# A nanobody against an Alistipes CDP-alcohol phosphatidyltransferase

The starting design is a nanobody (VHH) modelled against the strands and an adjoining loop of a CDP-alcohol phosphatidyltransferase from Alistipes. The target sequence may represent just one domain. Every structure and every change in binding described here comes from computation, not experiment.

Target sequence: MYTTAYNQFAKEIAHYITYHCDGVNEGFEIFHDGYIAFVNYEAEYREVRGGDSYCGMWEMASELVSERTTVEAVWDEKGNEYPEIAEALQILLN

Starting nanobody: QVQLVESGGGLVQAGGTLKLSCAASGSTSSIKYMAWYRQAPGKQRELVASILSSGSTHYADSVKGRFTISKDNAENTLYLRMNSLKPEDTAVYYCKAFSRDGSRYNSYWGQGTQVTVSS

The two are predicted to dock like this:
């Protein structure tokens, strides 16, 4: 029930991560239907070499090693907290 | 642990200006989110403005263009500059911080400061 009701909210969070997060973030908020989610997105990248050394030069690239999305809290605009919504969103984003 | 103390409220004429302060103490380097809420008599509390540790801000539609939220990280103080005040801005204003305590986040609230705007 809650999980289905929050699909669009979770999609908005995922969309923000896709277009506004580049790996290391402090946290962000997403507003949806009078709710506010505070979300952490953390990503680890490793440096990888993209090919043979050619003329003494190495190409540098980044490879995503791991990522983690954590819904830390959900509030409404009155400041009431909804841990059950935070949990439902967490499930949808895993 | 974070403690929050608001100040700067008072009585002001419509069209006037006030600046609210919220002094944070304790584990202030762990604060990730701060906000101002307000509660008028007989009304439910409402978000006025918020600021993330990144500096990103949000405002309620009713205060956009009139209110400015800011934070002084050196002094660990949150501000709300309120211009063009209206009688409907009359409320107790509360400071909120959302802070990481180890592996968990907790919300902290101040006790509030009264703002009264006379017509």

Residues are numbered sequentially along each chain, without an antibody numbering scheme. The nanobody's three CDR loops gather around the target's F38, reaching E29 and F31 on one side and E72, W75 and E81 on the other. Its framework also takes part: Y37, Q44, R45 and L47 meet the target's E77 to G79 stretch.

Each mutant is compared with the parent sequence, meaning the best design so far. All mutations are in the nanobody.

## CDR1 and the surface around the target's F38

The first mutation is Y33S, in CDR1, where the tyrosine lies against the target's E29, F38 and W75. The mutant is superior by the score and becomes the parent sequence. S33 hydrogen-bonds to E29, although the nanobody loses the bonds from Q44 to K78 and from S50 to E29, along with F98's contact with E72. A small hydroxyl side chain may suit this spot beside a carboxylate better than a bulky ring.

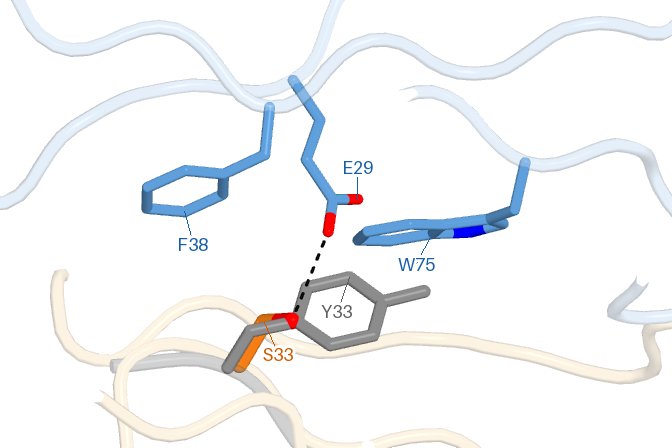
Y33S beside the target's E29, F38 and W75, with the old side chain in gray, the new one in orange and target residues in blue. In every panel, a dashed line is a polar contact in that particular model; the description keeps to bonds found in a majority of the models.

Next door, K32R replaces a lysine that rests on the target's F38. This mutant is expected to be a much weaker binder and is dropped. It cannot be placed reliably on the target, so no contacts explain why keeping the charge is not enough in this sequence.

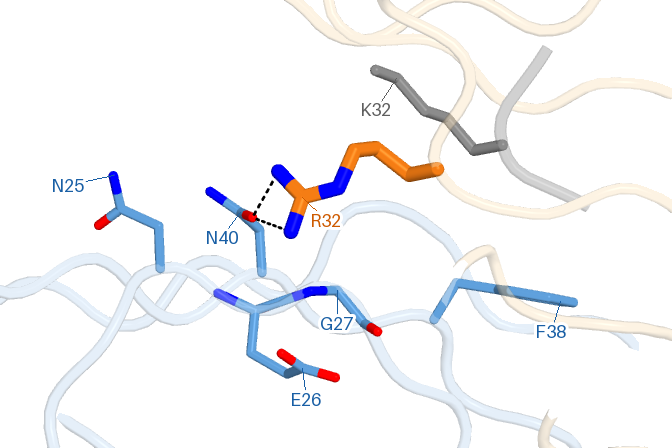
K32R with the target's N25, E26, G27, F38 and N40.

## Where the three loops meet

One mutant combines S33Y, L52F, F98V and D101P. In the parent sequence, S33 bonds to the target's E29, L52 in CDR2 touches F28, E29 and F38, and F98 in CDR3 covers F38, A73 and W75. D101, also in CDR3, has no consistent contact. By the score, the combination is far inferior, and it is discarded. Its binding mode is uncertain, and no single mutation can be blamed.

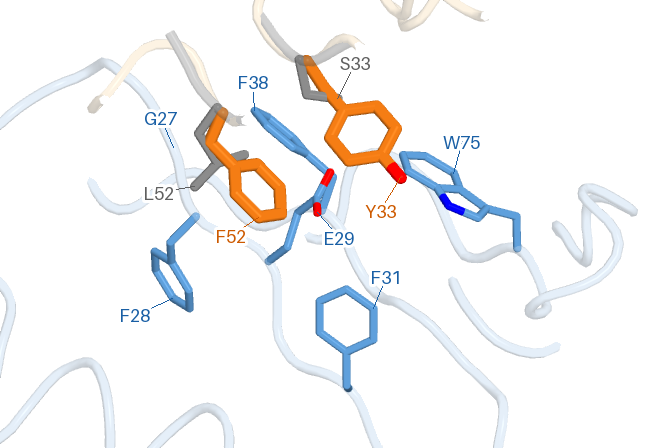
L52F and S33Y laid onto the earlier design's pose, near the target's F28, E29, F38 and W75.

L52I changes only the shape of the side chain touching the target's F28, E29 and F38. A stronger binder is expected, and this mutant becomes the parent sequence, carrying Y33S and L52I. I52 keeps the contacts with F28 and E29, while the nanobody's S33 now meets F38. Isoleucine branches closer to the backbone, which may let the neighbouring loops settle more snugly.

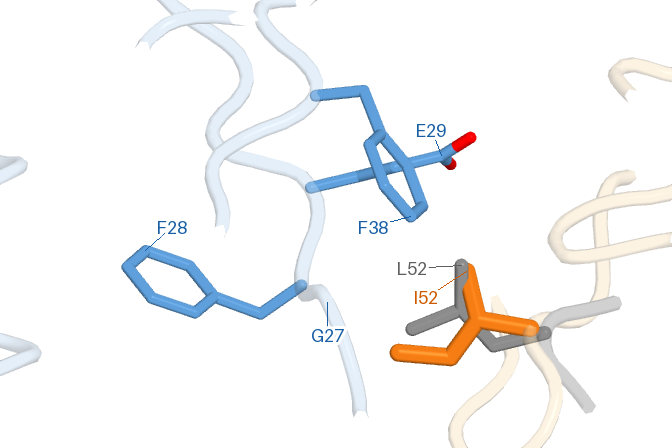
L52I among the target's G27, F28, E29 and F38.

S33N, S53D, F98L and Y105F come together. S33 contacts the target's E29 and F38, S53 in CDR2 grazes E26, and F98 covers F38, A73 and W75. Y105 in CDR3 hydrogen-bonds to N40 and leans on E72. The mutant proves far inferior by the score and is not kept.

Much of the interface survives: N33 bonds to E29 and touches W75, L98 keeps the same partners, and F105 meets F38 and E72. The nanobody even gains bonds from Y37 to W75 and from S107 to E81, the latter involving backbone. Losing the bond to N40, or placing the now unengaged D53 near an acidic surface, could be costly, but these effects cannot be separated.

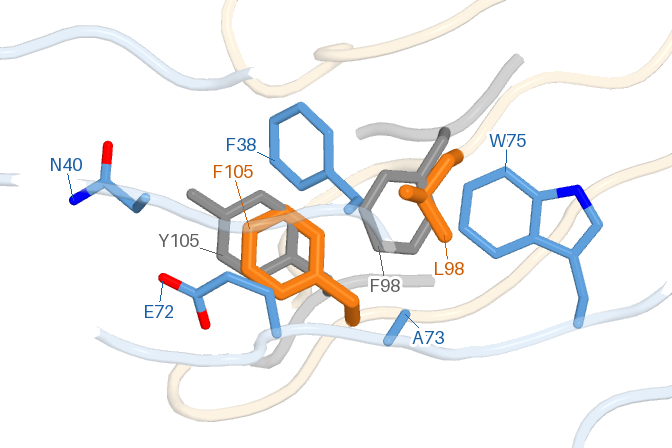
F98L and Y105F with the target's F38, N40, E72, A73 and W75.

## Side chains facing the target's E81, F38 and F28

S107A removes the CDR3 hydroxyl that hydrogen-bonds to the target's E81. The mutant is expected to bind more weakly, so serine stays. A107 only brushes E81, and a new bond from the nanobody's Y37 to W75 does not compensate. The serine's hydrogen bond probably contributes to the fit.

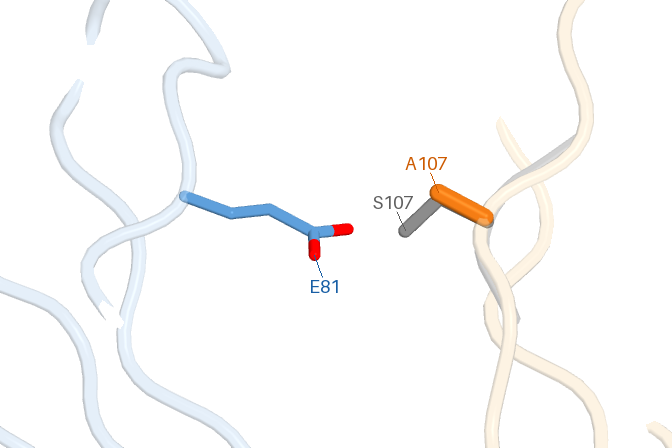
S107A next to the target's E81.

K32M puts an uncharged chain in place of the lysine lying on the target's F38. The score is essentially unchanged, and the parent sequence is retained. M32 rests on F38 too, suggesting that the lysine contributes here mainly through its hydrocarbon portion.

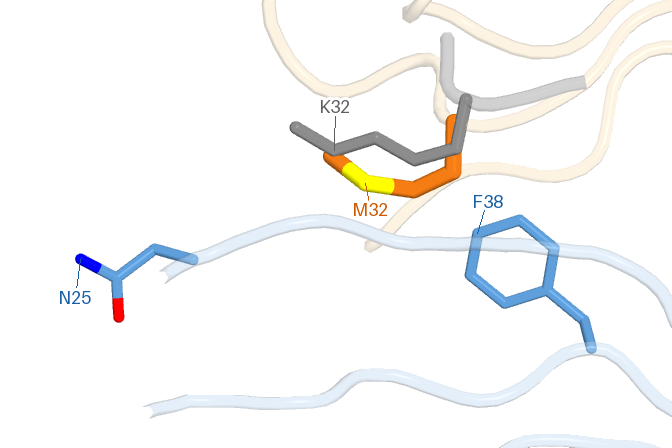
K32M with the target's N25 and F38.

I52Y introduces an aromatic ring where isoleucine touches the target's F28 and E29. A much weaker binder is predicted, and the mutation is rejected. No dependable pose emerges, though one plausible reading is that the ring needs more room than the site offers.

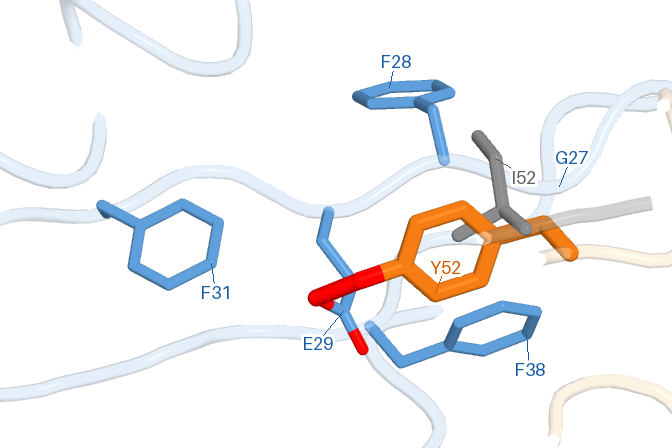
I52Y near the target's F28, E29, F31 and F38.

I52W tests tryptophan against the same target residues, F28 and E29. It is also far inferior by the score, leaving isoleucine in place. The placement is again uncertain, and the two results together suggest that position 52 prefers a compact aliphatic side chain.

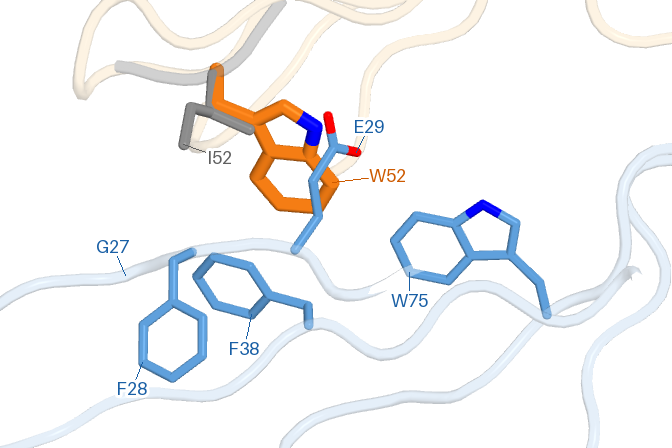
I52W near the target's F28, E29, F38 and W75.

## CDR3 and its neighbours along the target's E72 to E81

S107R exchanges the serine bonded to the target's E81 for a long, positive side chain. The mutant is expected to be a far weaker binder and is set aside. A salt bridge is conceivable, but there is no trustworthy pose to support one. Arginine may simply be too long for a spot where serine already reaches its partner.

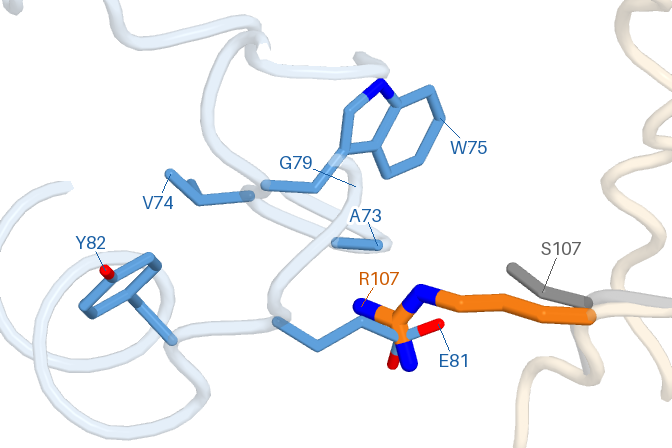
S107R laid onto the earlier design's pose, near the target's W75, G79, E81 and Y82.

F98V, now alone, shrinks the side chain that spans the target's F38, A73 and W75. The score marks it as greatly inferior, so phenylalanine remains. The complex cannot be modelled with confidence. Valine is hydrophobic but presumably too short to cover this broad, largely aromatic patch.

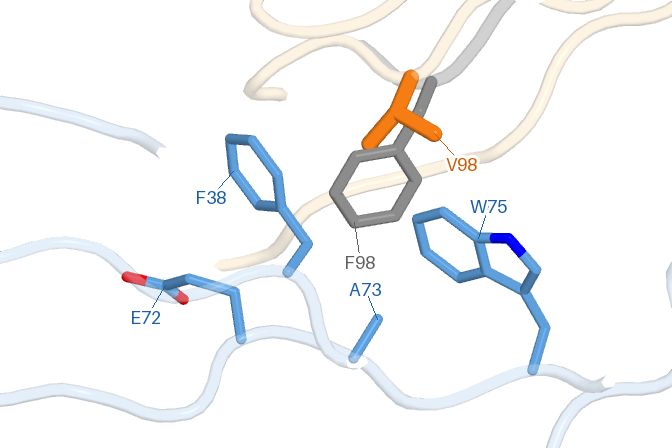
F98V with the target's F38, E72, A73 and W75.

Another mutant joins K32R, I52V, K96Q and F98R. K32 lies on the target's F38, I52 on F28 and E29, and F98 on F38, A73 and W75, while K96 in CDR3 just reaches W75. Much weaker binding is expected, and none of these mutations is carried forward. No reliable pose is found. Burying a charge at position 98 is one possible cause, but the other mutations confound it.

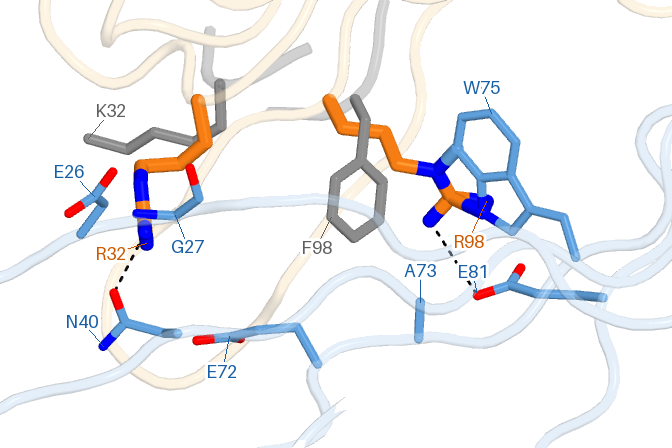
F98R and K32R with the target's N40, E72, A73, W75 and E81.

F98H offers the target's F38, A73 and W75 a smaller, more polar ring than the phenylalanine they touch. This mutant is far inferior by the score and is dropped. H98 keeps W75 and hydrogen-bonds to E81, but loses F38 and A73. Elsewhere in the nanobody, Y37 bonds to W75, and Y105 gains contact with F38 while losing its bond to N40. New hydrogen bonds apparently cannot replace nonpolar coverage of this patch.

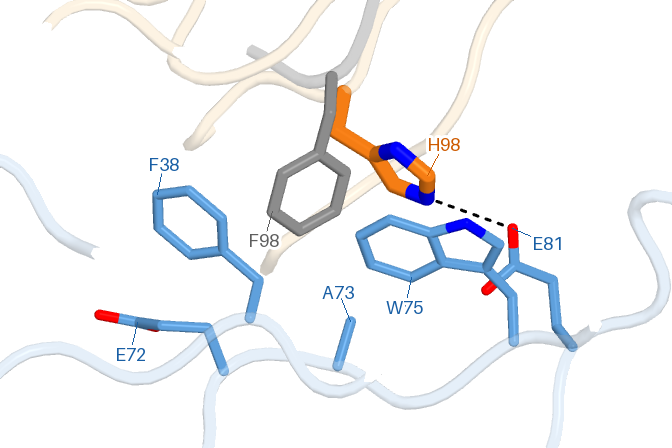
F98H among the target's F38, E72, A73, W75 and E81.

## CDR2, CDR3 and the acidic flanks

S50R, S54T, F98L and S107K are made at once. In CDR2 of the parent sequence, S50 hydrogen-bonds to the target's E29 and S54 skims E26. F98 covers F38, A73 and W75, and S107 bonds to E81. The result is expected to be a much weaker binder and is not adopted. Its position on the target is unresolved. Two long cations may crowd the serine sites, although the loss of the F98 ring could also be responsible.

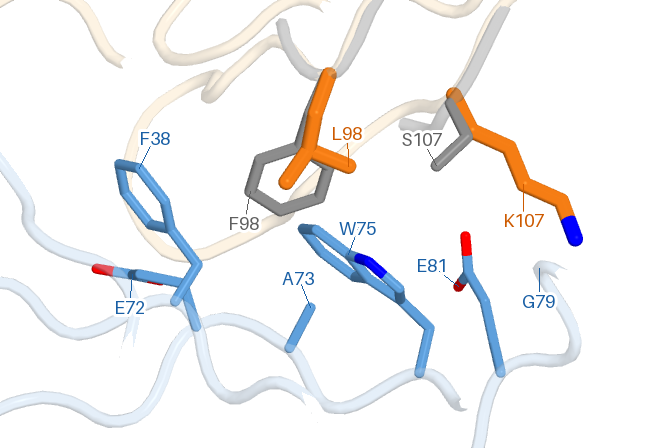
S107K and F98L laid onto the earlier design's pose, near the target's F38, A73, W75 and E81.

A related mutant carries S50K, F98L, Y105R and S107T. It alters the serines bonded to the target's E29 and E81, the ring over F38, A73 and W75, and the tyrosine meeting N40 and E72. It is far inferior by the score, so the parent sequence stands. Without a credible pose the cause stays open, but adding positive charge near an acidic surface is evidently no guarantee of improvement.

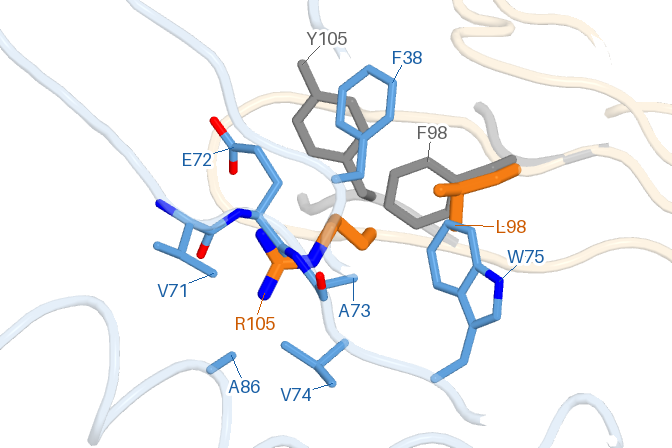
Y105R and F98L laid onto the earlier design's pose, near the target's F38, E72, A73 and W75.

K32R, S53Y, R100F and N106G span all three loops. K32 rests on the target's F38 and S53 hardly reaches E26, while R100 and N106 in CDR3 have no lasting contacts. This mutant is expected to be a stronger binder and becomes the parent sequence.

R32 keeps F38, hydrogen-bonds to N40 and forms a salt bridge with E72. Y53 lies against G27 and F38 and bonds to the G27 backbone. F100 meets E72, while G106 remains unengaged. The nanobody's I52 trades F28 for F38, and Y105 leaves N40 and E72 to bond with E81. The gain may come from extending the interface at its edges, but no mutation can take sole credit. K32R alone was strongly unfavorable, so its effect seems to depend on the accompanying mutations.

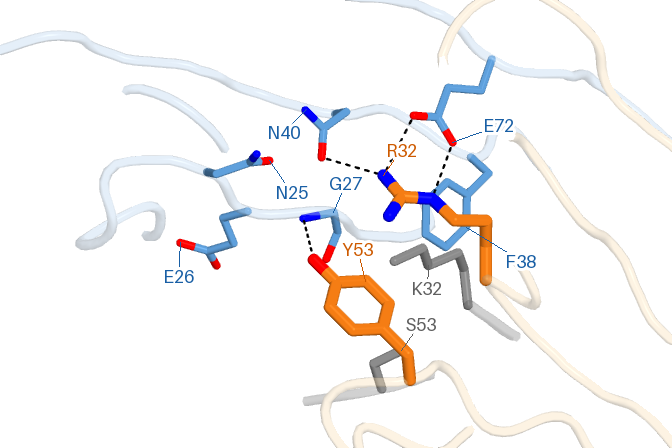
K32R and S53Y with the target's G27, F38, N40 and E72.

## What the target asks of a binder

The best design overall carries K32R, Y33S, L52I, S53Y, R100F and N106G. It is far superior to the starting nanobody by the score, and its interface is predicted with confidence.

Final nanobody: QVQLVESGGGLVQAGGTLKLSCAASGSTSSIRSMAWYRQAPGKQRELVASIIYSGSTHYADSVKGRFTISKDNAENTLYLRMNSLKPEDTAVYYCKAFSFDGSRYGSYWGQGTQVTVSS

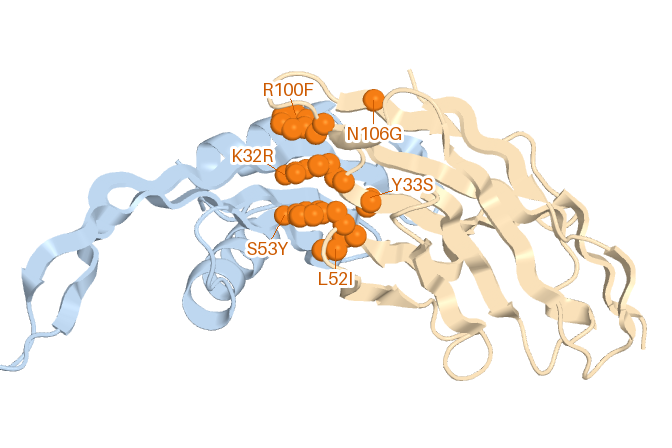
The whole final complex, with the target in pale blue, the nanobody in pale orange and side chains that differ from the start as orange spheres.

The predictions favor a close nonpolar fit around the target's F38, A73 and W75. On the nanobody, that means phenylalanine at 98, isoleucine at 52 and a small serine at 33. They also favor a short hydrogen-bond donor at 107, facing the target's E81. S50 supplies a similar bond to E29, though it is never mutated alone.

At the edges, R32, Y53 and F100 are favored as a set, together with G106, reaching the target's G27, N40 and E72. The nanobody's untested Y37, Q44, R45, L47 and H58 contact the target's F31 and E77 to G79 in both the starting and final models, making them sensible to preserve.

The predictions argue against large rings at 52, smaller or more polar replacements at 98, and alanine or arginine at 107. Although the target is acidic, they give no support to adding positive charge indiscriminately: side-chain size and neighbouring residues appear to matter as much as charge.